Engineer: A tyrosine stands out in this site, sitting in a loop beside a helix that carries both acidic and greasy side chains. The target is a winged helix-turn-helix transcriptional regulator from Methanobrevibacter sp., and the binder is an 88-residue minibinder.

Target sequence: MNVNTQLNNFPIDNVVQLIRKKWVVQIINDLFFGKTRFHEFKENRPKLSNRVLSSCLKDMEENGLINRIVDRYDKKNVRYYLTEKGQALNKIIYEMAIFSVDNENYTDQTKTELKSVFREKLL

Starting binder: SAEIDLLIKHFKKLARRVPKSTPEYRAVKRIIKVAEQVRDNPGTSPAKRQQTINDAKAKFIVISQVYPLPPGDPDFAEESAFLIAIQQ

A model of the two together, with the target as the first chain:
């Protein structure tokens, strides 16, 4: 169905703008896998600087994808959680993961095993 | 050969923390068995060796995220370095 008065705006552009920045998809995936802390998002990512990660998390928060929660009793204990809007990206992240698995040279058994993990964590 | 040896080493450590009742445990045990067969069979084709390496790297990356080492574990730094290396 065509958009009436906004002929050059397709709704898919809205989701593209949410996930287009480097690291956003990876951080969303980390959140589905149970990571919640700033240092956890940096683990095994030597090219992800503190400044870039801070900017990414701030952008995700401003777009309503995550909440930044400070512990009431320990103000140094900061955690990030997906909002309802952020959680609604789960199937998109899942299909990205499935596409990646299917486009790599893995055995069928390995594809099945990896897809099973993604199904459990993302769906 | 050194790459497969290192993969087997890290998978055996991973197996110690994956619950035995899970599909992930079976996947870990399966890839260890396949990697050991490739290590021990000089007739293994280059294609089979590379596929085993590809399978193993992907499984380790994904399954180690499901069952992560805490930062205080004595193996944490070594596994972190390994994870960086296999994602190059």

Analyst: That is the target's Tyr106, and the binder faces the site with helices 2, 3 and 4. All structures and outcomes here are computed, and none is measured.

Engineer: Take Q65N. The binder's Gln65, in helix 3, rests against the target's Phe33. What does shortening it do?

Analyst: The swap is predicted to be deleterious, so the starting design remains the incumbent. Asn65 still touches Phe33 and adds a hydrogen bond to the target's Lys35, so the contacts alone don't explain the loss.

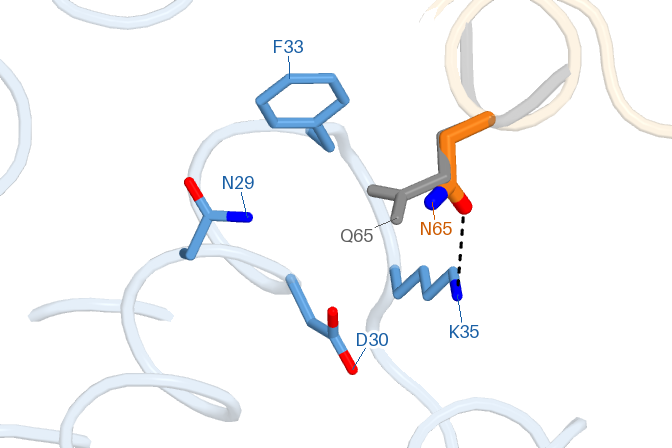
Q65N, with the old side chain in gray, the new one in orange, and target residues including Phe33 and Lys35 in blue. Each close-up shows one of several predicted models, with close polar atoms joined by dashes; the text follows the consensus of the predictions, so the two can differ.

Engineer: What about K59E? In helix 3, Lys59 hydrogen-bonds to the target's Thr110 and forms a salt bridge with its Glu113.

Analyst: The modelled interface deteriorates sharply, and the candidate has no reliable placement. A carboxylate here would face Glu113, so charge repulsion is the likely cause.

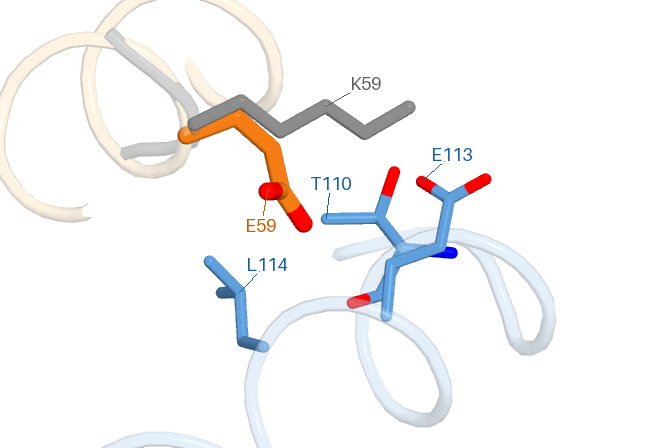
K59E laid onto the earlier pose, beside the target's Thr110, Glu113 and Leu114.

Engineer: L83A trims a helix 4 leucine that lies against the target's Asn44.

Analyst: That is predicted to be strongly deleterious. No dependable pose emerges. Alanine probably cannot reach that target loop, and it may also give the binder's own helices less support.

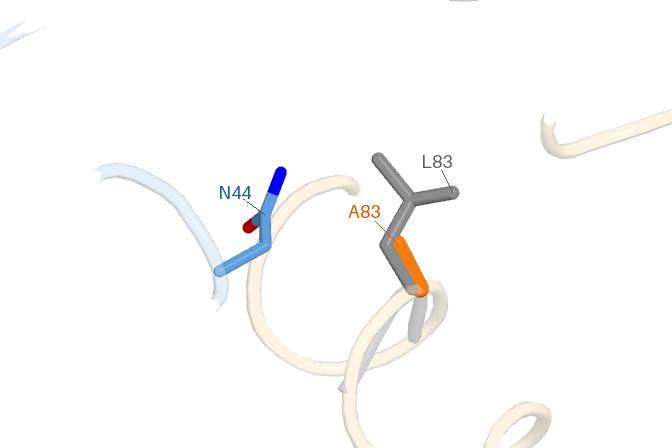
L83A laid onto the earlier pose, next to the target's Asn44.

Engineer: In helix 2, Arg30 contacts the target's Gln109 and pairs with its Glu113. How does R30V fare?

Analyst: The modelled interface deteriorates badly. Val30 only grazes Gln109, and the salt bridge is gone. Spanning this gap seems to take a long, positive side chain.

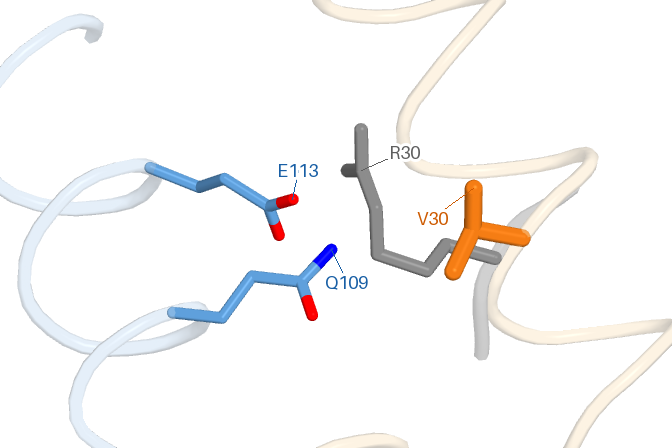
R30V with the target's Gln109 and Glu113.

Engineer: Asp55, in helix 3, nestles against the target's Tyr106 and hydrogen-bonds to its Thr107 and Thr110, including the Thr107 backbone. What happens with D55T?

Analyst: It is predicted to be highly deleterious, leaving the binder's position uncertain. A carboxylate can accept several hydrogen bonds where a target helix begins, and a lone hydroxyl probably cannot replace that network.

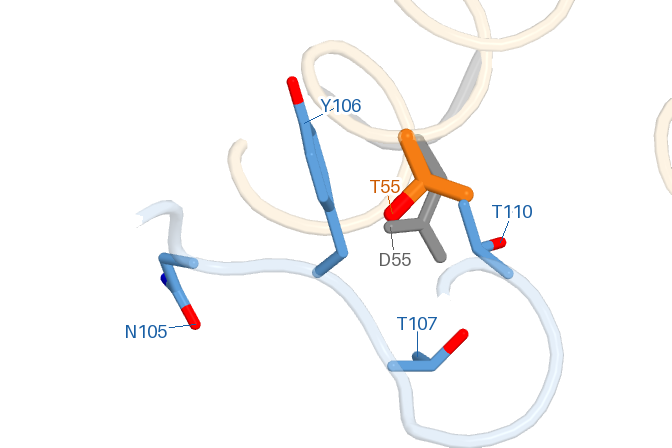
D55T laid onto the earlier pose, among the target's Asn105, Tyr106, Thr107 and Thr110.

Engineer: Ala27, in helix 2, sits against the target's Glu113. Does A27R suit that spot?

Analyst: The modelled interface deteriorates severely, with no trustworthy pose. The charges look complementary, but where alanine already touches the target, there is probably no room for arginine.

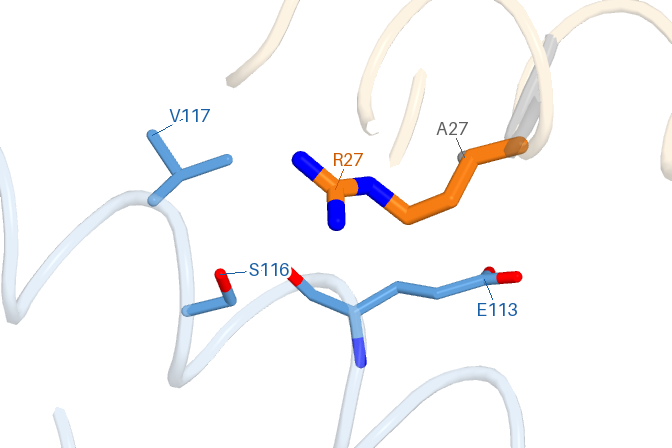
A27R laid onto the earlier pose, near the target's Glu113, Ser116 and Val117.

Engineer: Consider V62L. Val62, in helix 3, meets the target's Leu114, Val117 and Phe118.

Analyst: This swap is predicted to be beneficial, and the candidate becomes the incumbent. Leu62 keeps all three contacts and reaches the target's Phe33, while the binder's Ala58 now meets Leu114. The extra carbon appears to fill the hydrophobic patch more completely.

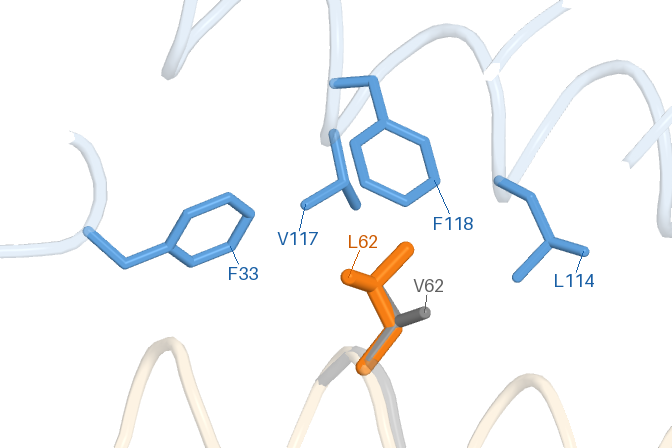
V62L among the target's Phe33, Leu114, Val117 and Phe118.

Engineer: One turn away, Ala58 lies against the target's Tyr106 and Leu114. What does A58V give?

Analyst: A large deterioration of the modelled interface. Val58 adds the target's Thr110, and hydrogen bonds form to its Glu104 and Asn105, but the binder's Ala27 loses Glu113 and its Arg30 loses Gln109. The added bulk may tilt the binder and lift helix 2 away.

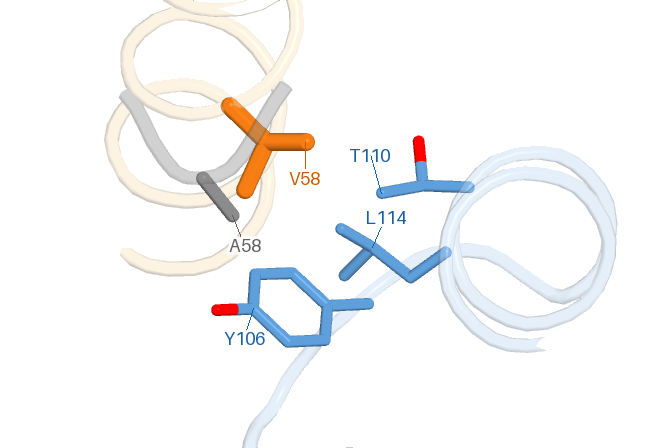
A58V with the target's Tyr106, Thr110 and Leu114.

Engineer: Further along helix 3, Val66 touches the target's Phe33 and Lys121. And with V66W?

Analyst: The swap is predicted to be severely deleterious. The candidate finds no convincing pose, perhaps because the indole ring is too large for a space that valine fits.

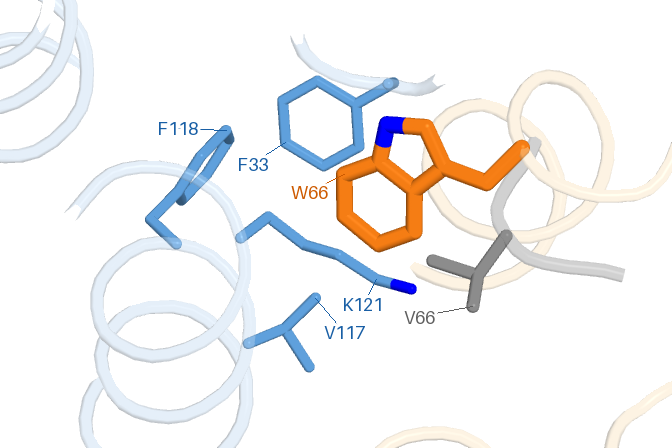
V66W beside the target's Phe33, Val117, Phe118 and Lys121.

Engineer: D55Y puts a ring in place of the aspartate that hydrogen-bonds to the target's Thr107 and Thr110.

Analyst: The modelled interface deteriorates greatly. The binder takes a different pose, with Tyr55 against the target's Thr83 and Glu84. As with threonine, losing the compact carboxylate seems to remove an anchor.

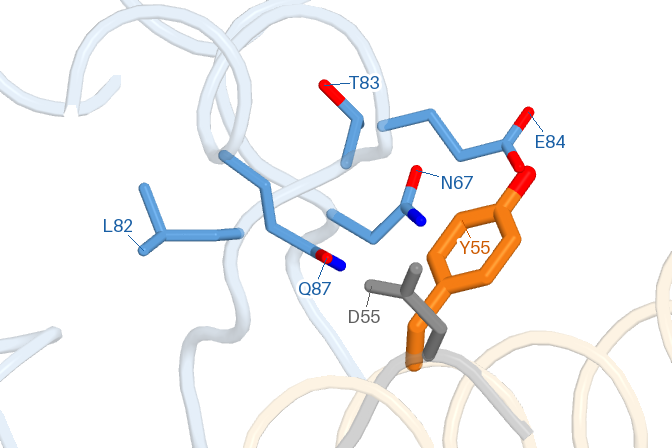
D55Y with the old binder laid onto the new pose, near the target's Thr83 and Glu84.

Engineer: Gln51, in helix 3, hydrogen-bonds to the target's Asn105 and also leans on its Tyr106 and Thr107. What about Q51M?

Analyst: It is predicted to be neutral, and the incumbent stays. Met51 gives up Asn105 but keeps Tyr106 and Thr107. That suggests a side chain of similar length can manage without the hydrogen bond.

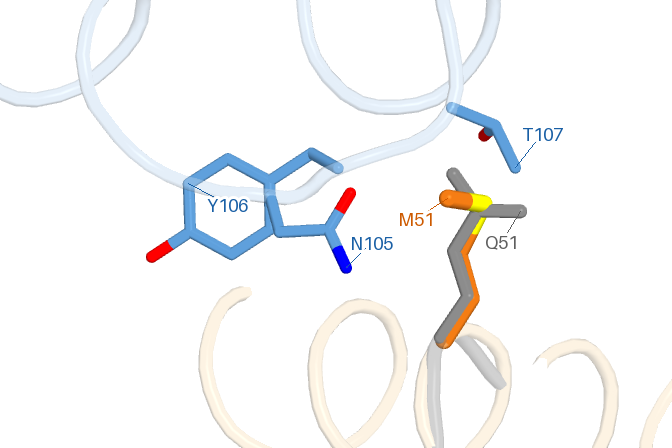
Q51M along the target's Asn105, Tyr106 and Thr107.

Engineer: Glu24, in helix 2, touches the target's Val117 and lies near the like charge of its Glu120. How does E24K do?

Analyst: The modelled interface deteriorates markedly. Lys24 makes no lasting contact, and the binder's Ala27 and Arg30 lose their hold on the target's Glu113 and Gln109, although hydrogen bonds appear elsewhere. Helix 2 seems to shift, but the contacts don't show why.

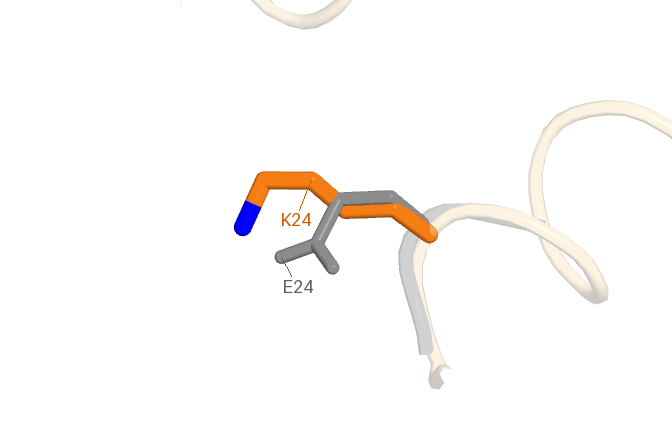
E24K with the old binder laid onto the new pose and no target residue close enough to draw.

Engineer: What does K59E do now that Leu62 is present? Lys59 still engages the target's Thr110 and Glu113.

Analyst: Again it is predicted to be strongly deleterious. The binder relocates, and Glu59 forms a salt bridge with the target's Arg79 and a hydrogen bond with its Tyr81. That fits repulsion from Glu113 at the original site.

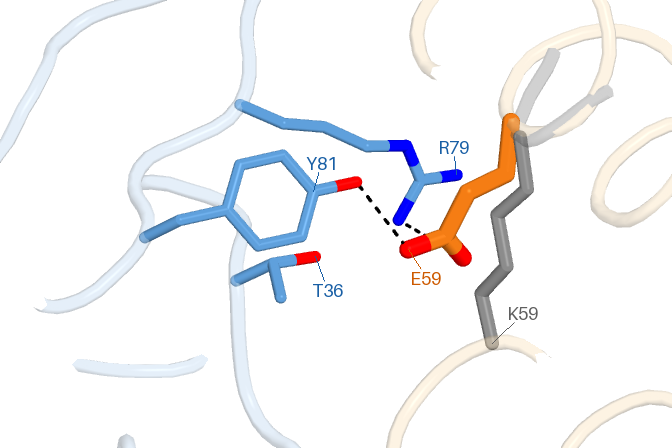
K59E with the old binder laid onto the new pose, near the target's Thr36, Arg79 and Tyr81.

Engineer: V66E places an acid where valine meets the target's Phe33 and Lys121.

Analyst: The modelled interface deteriorates steeply. The pose changes, and Glu66 finds no stable partner, not even Lys121. Together with the tryptophan result, this suggests a position suited to a modest hydrophobic side chain.

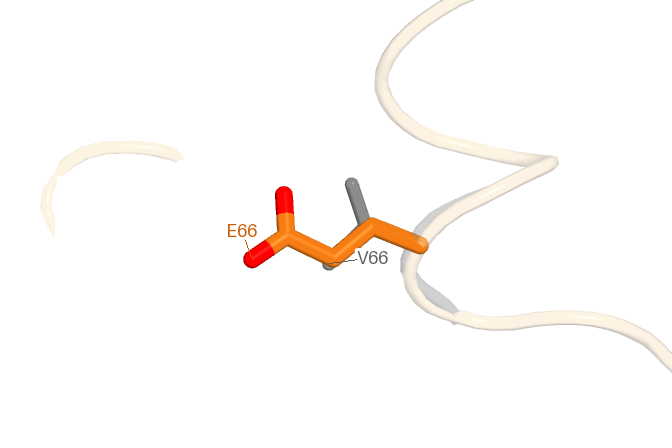
V66E with the old binder laid onto the new pose and no target residue within drawing range.

Engineer: S1D changes the binder's first residue, a loop serine with no persistent target contact.

Analyst: The prediction is neutral, so the incumbent is unchanged. Asp1 also stays clear of the target, which probably explains why its charge matters so little.

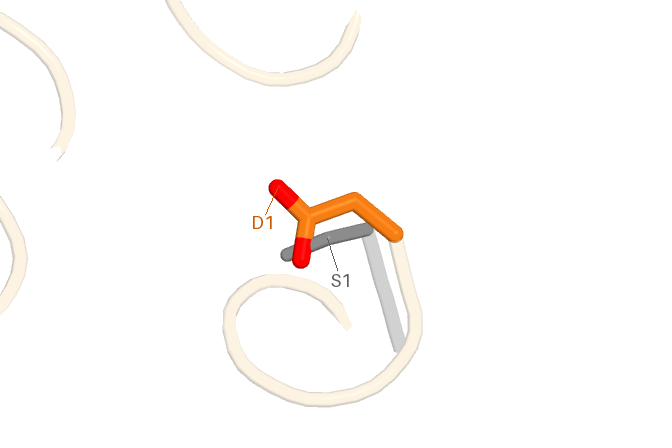
S1D, with no target residue near enough to show.

Engineer: What about K59V, which replaces the lysine bonded to the target's Thr110 and Glu113 with a short, uncharged residue?

Analyst: The modelled interface improves, making this candidate the incumbent. Val59 only brushes the target's Thr110, Glu113 and Leu114, while the binder's Arg30 gains a hydrogen bond to Thr110. Lysine may have been competing with Arg30 for those partners. Its salt bridge looks dispensable, so the trouble with glutamate was probably the added negative charge.

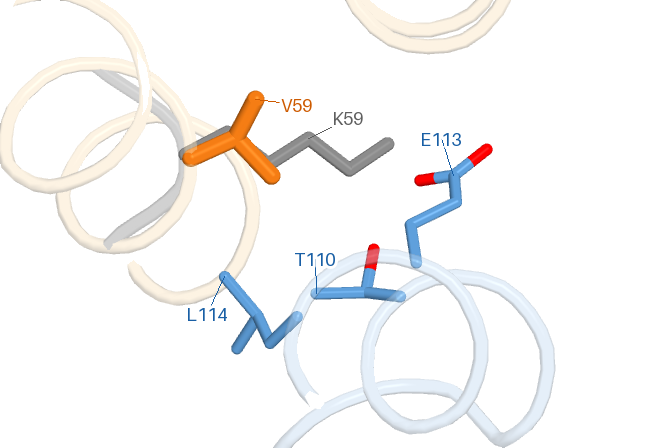
K59V beside the target's Thr110, Glu113 and Leu114.

Engineer: Arg30 now contacts the target's Gln109, Thr110 and Glu113. What follows from R30E?

Analyst: It is predicted to be highly deleterious. Glu30 scarcely reaches Gln109, and the binder's Gln51 loses a hydrogen bond to the backbone of the target's Tyr106. Like valine, glutamate cannot pair with Glu113, and it probably repels it too.

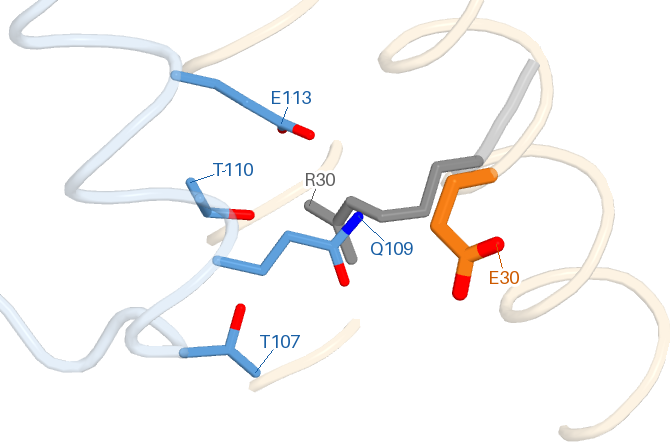
R30E with the target's Thr107, Gln109, Thr110 and Glu113.

Engineer: And L62R? Leu62 sits among the target's Phe33, Leu114, Val117 and Phe118.

Analyst: The modelled interface deteriorates drastically, and no credible pose remains. Burying a charged guanidinium group among those nonpolar side chains is likely too costly.

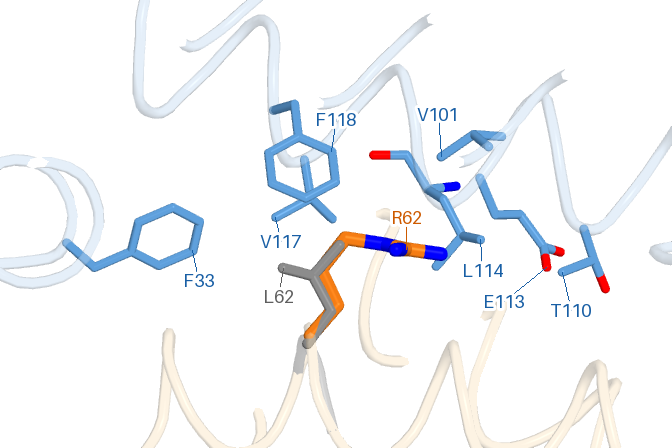
L62R laid onto the earlier pose, with target residues including Phe33, Leu114, Val117 and Phe118.

Engineer: Which design comes out best overall?

Analyst: The one carrying K59V/V62L. It is predicted to be far better than the start, and its interface is modelled with confidence.

Final binder: SAEIDLLIKHFKKLARRVPKSTPEYRAVKRIIKVAEQVRDNPGTSPAKRQQTINDAKAVFILISQVYPLPPGDPDFAEESAFLIAIQQ

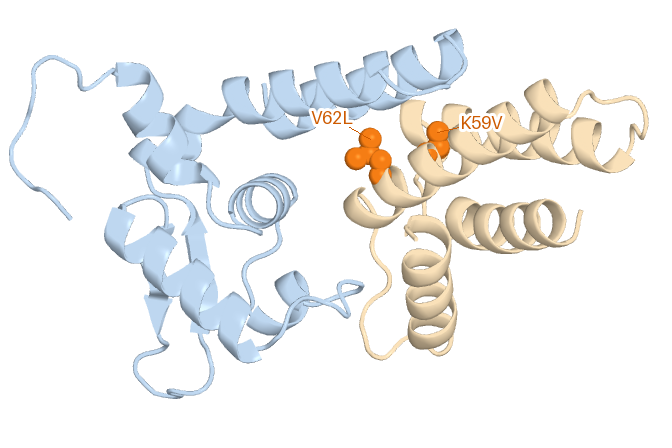
The final complex, with the target in pale blue, the binder in pale orange, and the K59V/V62L side chains as orange spheres.

Engineer: So what does this target want from a binder?

Analyst: The predictions favor hydrophobic packing flanked by polar anchors. The binder's Leu62 fills the patch formed by the target's Phe33, Leu114, Val117 and Phe118, with a modest valine at binder position 66 alongside. The binder's Asp55 holds the target's Thr107 and Thr110, its Arg30 reaches Thr110 and Glu113, and its Leu83 covers Asn44.

Elsewhere on the binder, they favor small alanines at 27 and 58, uncharged valine at 59, glutamine over asparagine at 65, and glutamate over lysine at 24. Position 51 accepts methionine, and position 1 accepts aspartate. They disfavor acids facing the target's Glu113, charges in the hydrophobic patch, and extra bulk where the two surfaces already meet closely.